# A minibinder against an archaeal Roadblock/LAMTOR2 domain

The surface covered by the binder combines an exposed β-strand edge, a helical face rich in alanine and other nonpolar residues, and the loops around them. It belongs to a Roadblock/LAMTOR2 domain-containing protein from a Euryarchaeota archaeon. The 82-residue minibinder pairs its single strand with that edge and lays three helices across the face. All structures and binding effects described here are computed predictions, not measurements.

Target sequence: MASLVDGDVVGASPNLDGLLGAFLGEVPDATGVLVTGESGNPIASKLAAERIQLIAASAMATLAAWAGEVVAANLRLSGMWGVTIEGPTWKVIVAPTPSHAAVVLVTLEKPSDAPRVQRALPGLLRAVDRSLGGRKTQ

Starting binder sequence: MGWLHIKLKDEISPGQFSDIAAEVFKHLLNGSPDMTEEEREELKEAFEEFIESLKKNGEYNRPALERLKRLIKAELDKARRR

Structure prediction before any mutation:
């Protein structure tokens, strides 16, 4: 599979690309970020290497976000933004935007300040919603 | 506000997003007390069809994804009504 570089998936609006770049600059512990749409399609990304997996990552983010909401609801947990999935050397943080127009996935390598990334992510989620059409769900 | 935390015990490479999705999906199935056996099997079938297409061909099986989304949304609506 051919590796993708940044820019190979550039077809997203300049506003989204700028938002993702600014986010990665603000929270350097995040190594990559992806926005996927309502249909589970990748919309924008700054995800280094392994971009052959962009479609799989978008599908995973979409399913994890939706499944996480069900799990949270079944556990009577309110106020949940999304889910953090932790492996031995990495973490992936996934959350729907408030309008559910998109899902955002963030990658981190360990060691990292995941709480700092989590604190910054709601701002990005709202900004993505505004970029996609100003939808509000809260 | 908070974040759900799912810790994976399997040795999954960070680039194997389809395998990560499968593990998260297992948590959905195990954590849904009001899901009937028929609903559970329907959800499993749709998920497996979708993931196999991704793993085998790198293809996006949109009908299976849309079916998954409908089934998951139905579970969410049920959970919120409880």
């Amino acid at each position: 599979m051919a590796s993708l570089v940044d820019g190979d998936v550039v077809g997203a609006s300049p506003n989204l690309d700028g938002l993702l770049g600014a986010f990665l600059g603000e929270v350097p512990d995040a190594t990559g970020v992806l926005v996927t749409g309502e249909s589970g399609n990748p919309i924008a990304s700054k995800l280094a290497a392994e971009r052959i997996q962009l479609i799989a990552a978008s599908a995973m983010a979409t399913l994890a976000a939706w499944a996480g909401e069900v799990v949270a609801a079944n556990l009577r947990l309110s106020g949940m933004w999304g889910v953090t999935i932790e492996g031995p050397t990495w973490k992936v943080i996934v959350a729907p935007t408030p309008s559910h127009a998109a899902v955002v996935l963030v990658t981190l390598e360990k060691p990292s300040d995941a709480p700092r990334v989590q604190r910054a992510l709601p701002g990005l989620l709202r900004a993505v919603d505004r970029s996609l059409g100003g939808r509000k769900t809260q | 506000m908070g974040w759900l935390h799912i810790k994976l015990k399997d040795e999954i490479s960070p680039g194997q997003f389809s395998d990560i999705a499968a593990e998260v999906f297992k948590h959905l199935l195990n954590g849904s007390p009001d899901m009937t056996e028929e609903e559970r099997e329907e959800l499993k079938e749709a998920f497996e069809e979708f993931i196999e297409s991704l793993k085998k061909n790198g293809e996006y099986n949109r009908p299976a994804l849309e079916r998954l989304k409908r089934l998951i949304k139905a579970e969410l609506d049920k959970a919120r009504r409880r």

Each variant carries mutations in the binder, and is built from and compared with the best design so far.

## The rim loop, strand edge and helical face

R62H replaces a third-helix arginine that hydrogen-bonds to the backbone of target Ser39. In predicted binding, the variant and the starting design roughly tie, and the mutation is set aside. His62 has no stable partner, while binder Tyr60 gains contact with target Ala59. The hydrogen bond appears dispensable or easily offset.

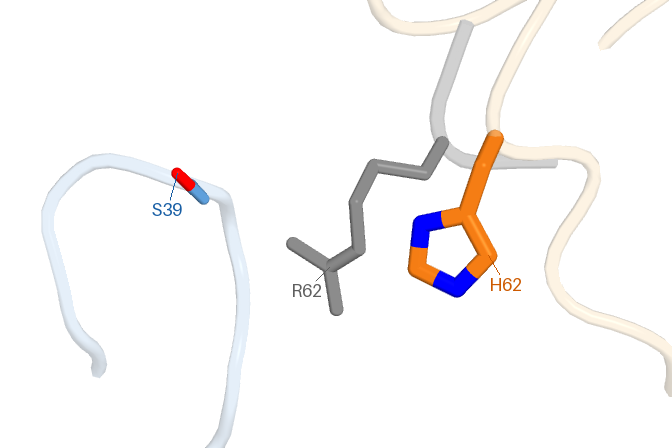
R62H beside target Ser39, with the old side chain in gray, the new one in orange and the target residue in blue. Throughout, dashed lines are the polar contacts of just the one model drawn; the text follows the consensus of the predictions, so the two can differ.

W3V/L8E alters two strand residues. Trp3 lies against a target patch including Trp81, Ile93 and Gln118, while Leu8 touches target Ile85 and Trp90 and pairs with the Glu86 backbone. The variant is predicted to associate far less readily than the starting design. No reliable bound arrangement emerges. Shrinking an aromatic anchor and placing a charge among nonpolar groups are both plausible causes.

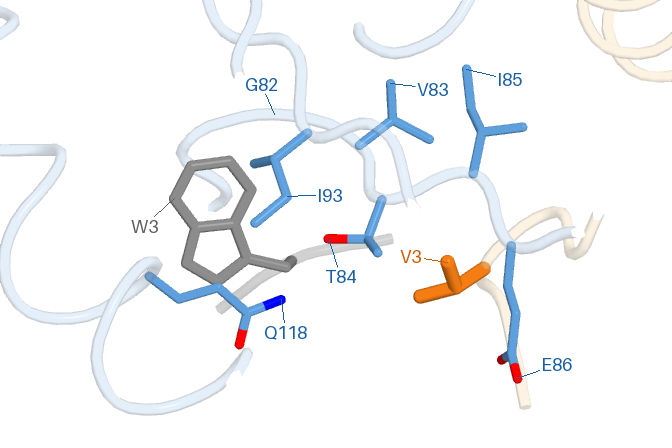
W3V, with the variant laid onto the earlier pose, near target Gly82 to Glu86, Ile93 and Gln118.

L8F/A21W/K69P changes Leu8 again, along with first-helix Ala21, which touches target Met60, and third-helix Lys69, which contacts target Trp66 and the Glu38 backbone. The set amounts to a large downgrade in predicted binding. Again the complex cannot be modelled with confidence. The larger rings may crowd the interface, and proline may break the helix.

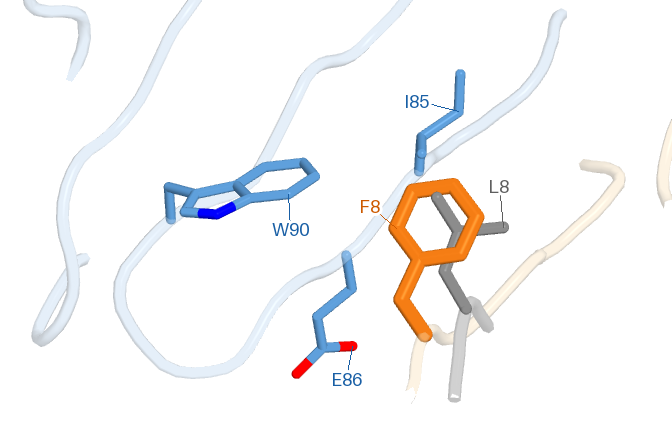
L8F with target Ile85, Glu86 and Trp90.

L8M/F17L/L28I combines another Leu8 substitution with two in the first helix, where Phe17 covers target Ala56, Ala57 and Met60, and Leu28 meets target Ala67 and Val70. The predicted advantage goes to the starting design. Met8 keeps its predecessor's contacts, Leu17 loses target Ala56, and Ile28 trades target Val70 for Val71. Poorer coverage of the flat, alanine-rich face may contribute.

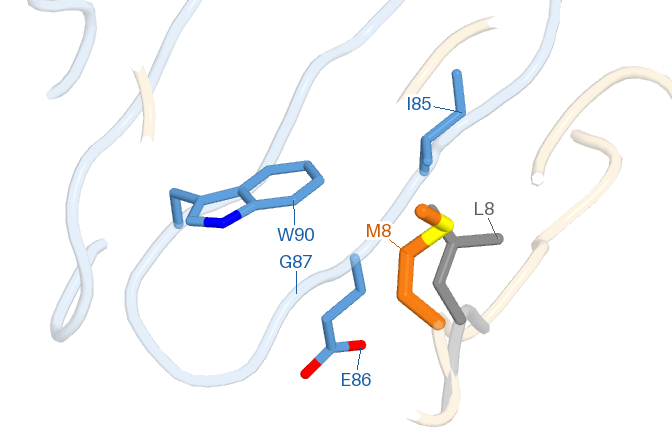
L8M with target Ile85, Glu86, Gly87 and Trp90.

M1L/F17V/R80Y changes Phe17 together with Met1, which rests on target Gly79 and Trp81, and third-helix Arg80, which forms a salt bridge with target Glu69. This variant is expected to bind less readily than the starting design. Leu1 shifts to target Leu77, Val17 keeps the same partners, and Tyr80 touches target Ala73. The lost salt bridge, the smaller side chain at 17 or the shifted terminus could each be responsible.

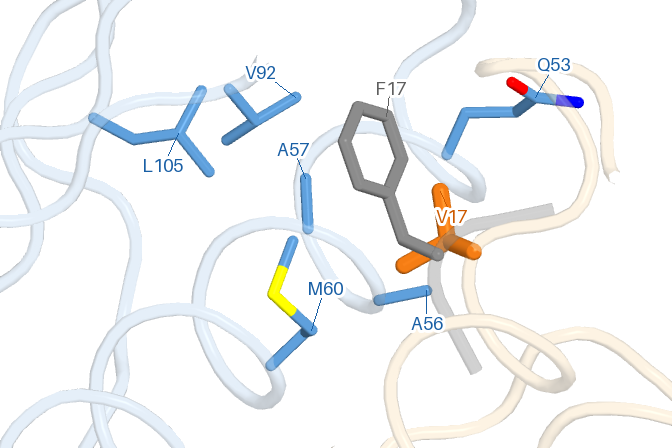
F17V with target Gln53, Ala56, Ala57, Met60, Val92 and Leu105.

## The binder's N-terminal strand and connecting loops

G2E/Q16N replaces Gly2, which pairs with the backbone of target Trp81, and Gln16, a loop residue with no lasting target contact. The pair is an upgrade to predicted binding, and both mutations are carried forward. Glu2 retains the pairing, adds a backbone hydrogen bond to target Gly79 and leans on target Leu77, while Asn16 remains unengaged. Replacing flexible glycine may steady and extend the strand pairing, although neither mutation is tested alone.

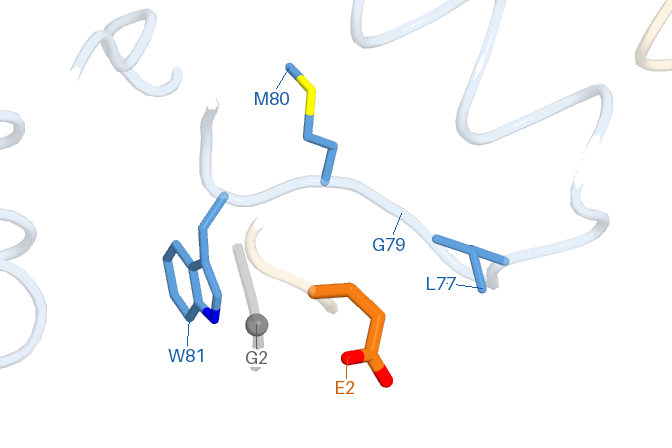
G2E with target Leu77, Gly79, Met80 and Trp81.

W3F/E11Y/L65W changes Trp3 on its strand patch, loop residue Glu11 beside target Pro88, and third-helix Leu65 against target Trp66. Against the best design so far, the computed result is about even, and nothing is kept. Phe3 holds target Ile93 and Gln118 but loses Trp81 and Ala95, and Tyr11 disengages. Trp65 reaches target Ser39, Gly40, Ala59 and Thr62, so gains and losses may cancel.

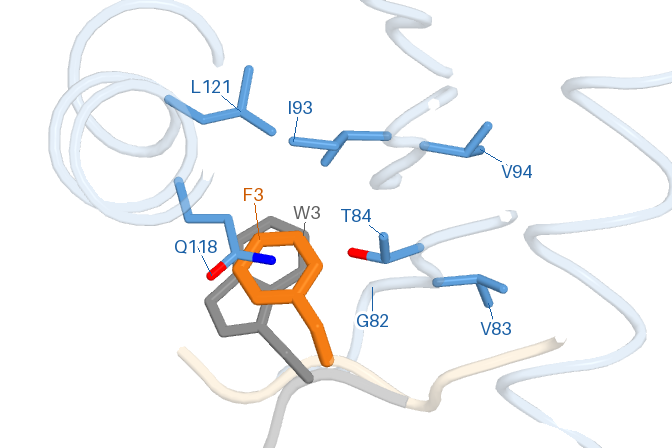
W3F with target Gly82, Val83, Ile93, Gln118 and Leu121.

S32M replaces a serine in the loop after the first helix that only grazes target Val70 and Asn74. The variant is predicted to associate more readily and becomes the best design so far. Met32 settles against target Ala67 and Val70. The gain belongs to this single mutation, probably because a long, flexible, nonpolar side chain covers hydrophobic surface that serine leaves open.

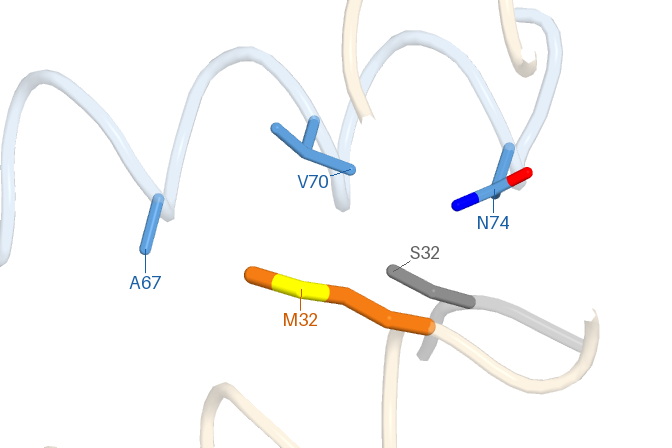
S32M with target Ala67, Val70 and Asn74.

## The paired strands and the length of the target helix

K7Y/E75D changes strand residue Lys7, which lies along target Glu86, and third-helix Glu75, which rests on target Val70. This is a large downgrade in modelled binding. Tyr7 still touches target Glu86, but Asp75 scarcely reaches its former partner, and binder Trp3 and Leu4 lose target Val83. Likely factors are the removal of a positive charge beside a glutamate and aspartate's shorter reach and weaker helix preference.

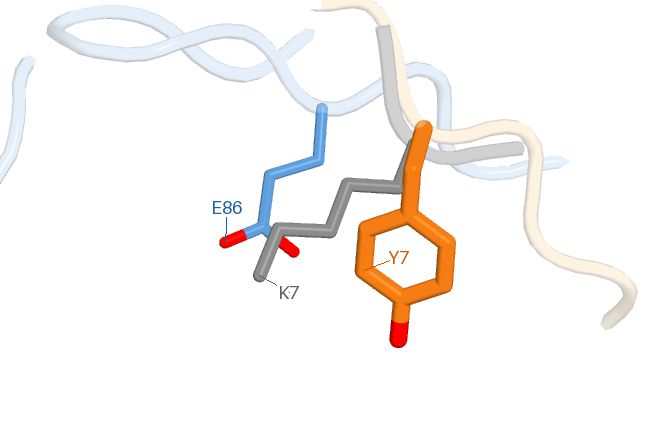
K7Y with target Glu86.

L8F/A21M/R80Y alters Leu8 on target Ile85, Ala21 on target Met60, and Arg80, which now only brushes target Glu69 and Ala73. The predicted advantage lies heavily with the best design so far. Phe8 and Met21 keep the same partners and Tyr80 meets target Ala73, but binder Phe17 loses its packing against target Gln53 and Ala56. Added bulk may displace the first helix.

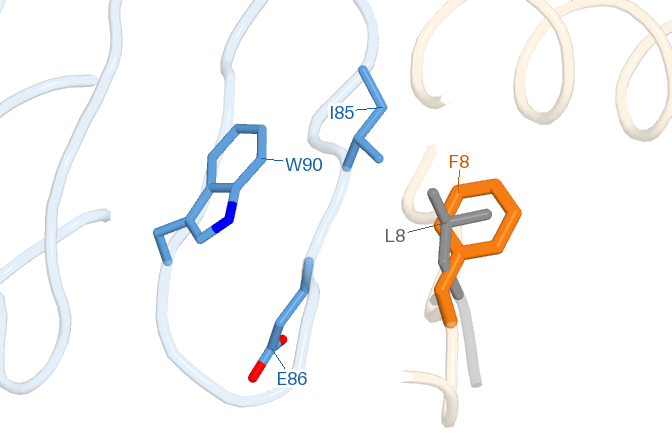
L8F beside target Ile85, Glu86 and Trp90.

G15S/N16D/K69R changes two loop residues that skim target Gln53, plus Lys69 on target Trp66. The variant is expected to associate about as readily as the best design so far and is not retained. The new side chains keep essentially the old contacts, which suggests that these positions tolerate modest polar substitutions.

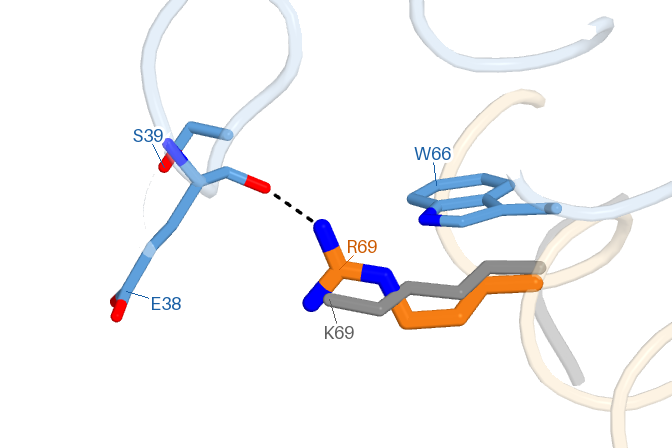
K69R with target Glu38, Ser39 and Trp66.

F17L/F50W/E75P involves every binder helix. Phe17 now spans target Leu47, Gln53, Ala56, Ala57, Met60 and Thr107, while Phe50 touches target Ala59 and Glu75 target Val70. The combination is a severe downgrade to predicted binding. Leu17 retains only target Gln53 and Ala57, Trp50 adds target Thr62 and Leu63, and Pro75 hardly meets the target. The missing ring and a proline within a helix are both likely liabilities.

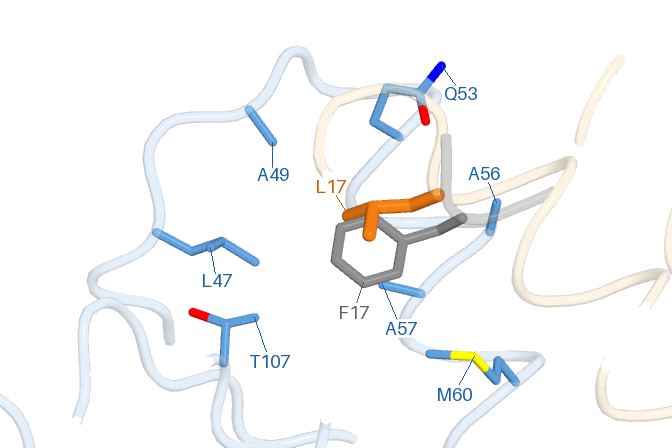
F17L with target Leu47, Gln53, Ala56, Ala57, Met60 and Thr107.

E2D/L4E/A79V changes the strand-pairing residues Glu2 and Leu4, the latter also nestled among target Gly68, Val71, Met80 and Val83. Third-helix Ala79 contacts target Ala73 and Arg76. The prediction favors the best design so far by a wide margin. Val79 touches target Ala73 and Asn74, but Asp2 and Glu4 make no stable contact. The cost of burying a carboxylate at position 4 may peel this end of the strand away.

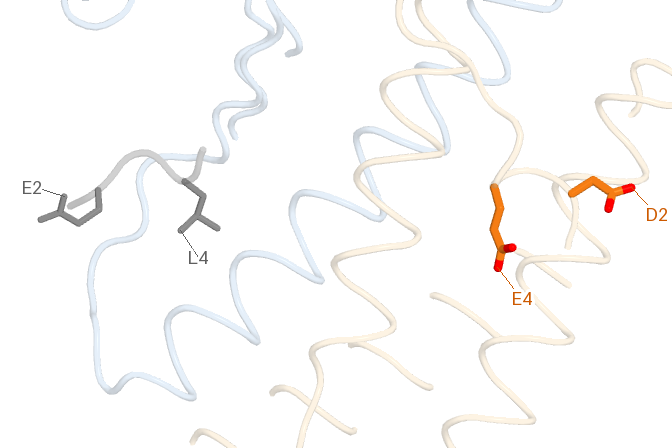
L4E and E2D, with the earlier binder laid onto the new pose and no target residues drawn.

L4Y/H5Q changes Leu4 in the same pocket and its neighbor His5, which hydrogen-bonds to target Glu86. The variant is computed to bind less readily than the best design so far. Tyr4 preserves its backbone pairing but loses target Gly68 and Met80, and Gln5 lacks the hydrogen bond. Binder Glu2 also switches backbone partners, suggesting that the strand shifts, perhaps to accommodate the ring.

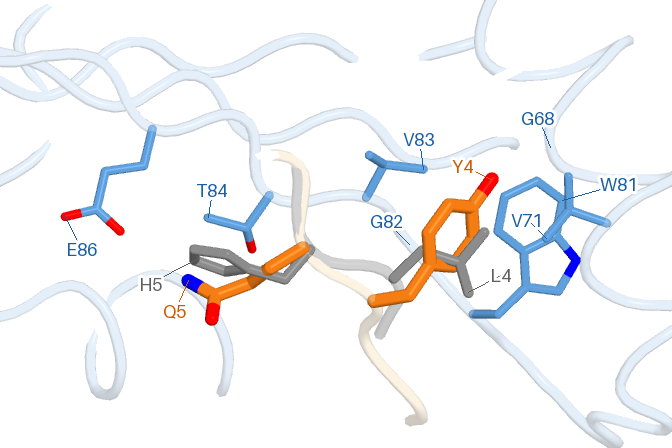
L4Y and H5Q with target Gly68, Val71, Trp81 to Thr84, and Glu86.

## The surfaces around target Trp66 and Trp90

P14L/L65F/K69R changes loop residue Pro14 on target Trp90, Leu65 on target Leu63 and Trp66, and Lys69, also on target Trp66. The set is an upgrade to predicted binding, and all three mutations are carried forward. Leu14 adds target Thr107, and Arg69 stays on target Trp66. Phe65 keeps the leucine's partners and extends to target Ser39, Gly40, Ala59 and Thr62. Broader nonpolar packing probably explains the gain; the earlier Trp65 reaches the same site but gives up target Trp66.

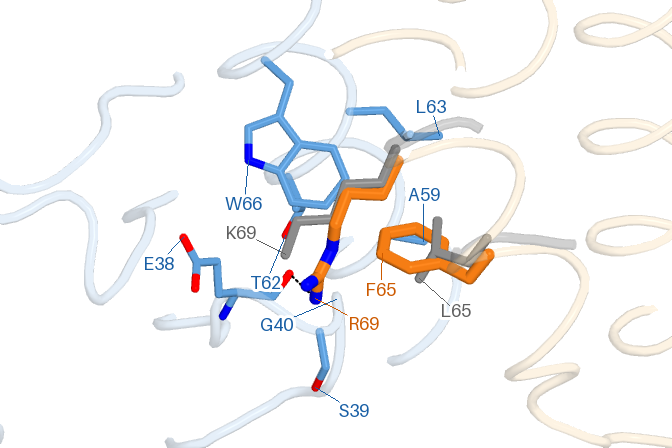
L65F and K69R with target Glu38 to Gly40, Ala59, Thr62, Leu63 and Trp66.

R69K restores lysine in place of the arginine lying on target Trp66. Predicted binding is essentially tied, so Arg69 stays. Lys69 covers the same ring and hydrogen-bonds to the backbone of target Glu38. The two basic residues appear interchangeable, which points to P14L, L65F or both as the source of the preceding gain.

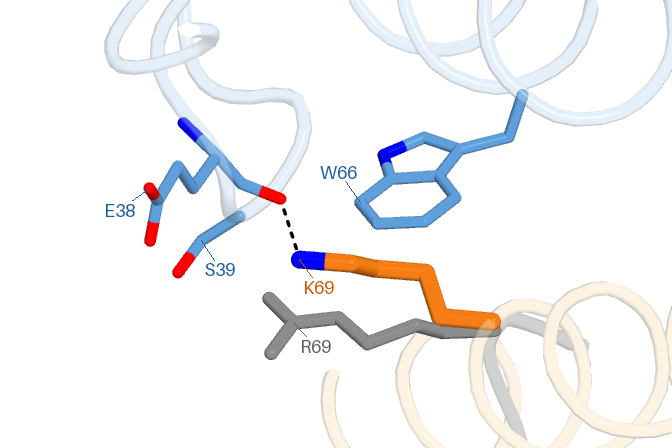
R69K with target Glu38, Ser39 and Trp66.

## The interface as a whole

The overall best design carries G2E/P14L/Q16N/S32M/L65F/K69R. It is predicted to bind far better than the starting design, with a confidently modelled interface.

Final binder sequence: MEWLHIKLKDEISLGNFSDIAAEVFKHLLNGMPDMTEEEREELKEAFEEFIESLKKNGEYNRPAFERLRRLIKAELDKARRR

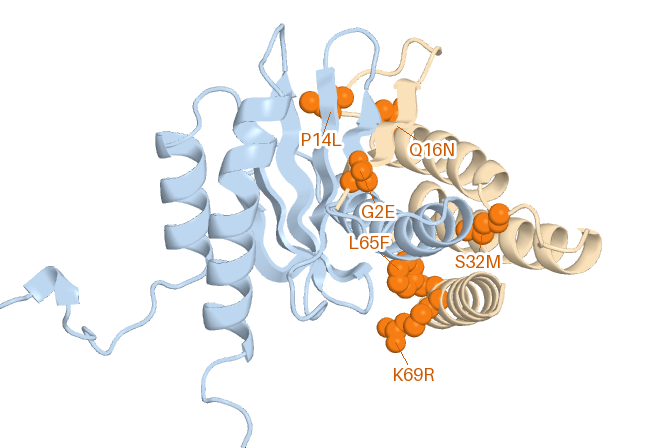
The final complex, with the target in pale blue, the binder in pale orange and side chains that differ from the start as orange spheres.

The predictions favor a binder strand paired with the target backbone from Gly79 to Glu86. Its preferred side chains are glutamate rather than glycine at 2, an aromatic at 3, leucines at 4 and 8, and His5 and Lys7 beside target Glu86.

Across the helical face, they favor fitted nonpolar packing: binder Phe17 over the target's alanines, a small Ala21 against target Met60, Met32 on target Ala67 and Val70, and Phe65 between the target's helix and its Ser39 loop. At the margins, binder Leu14 suits target Trp90, lysine or arginine at 69 suits target Trp66, and Glu75 is long enough to reach target Val70.

Variants are predicted to bind worse when they place acids at binder positions 4 or 8, add bulk at 4, 8 or 21, put small aliphatic residues at 3 or 17, shorten Glu75, or introduce proline into the third helix. These mutations all occur in combinations, so each is a likely liability whose individual cost remains unresolved.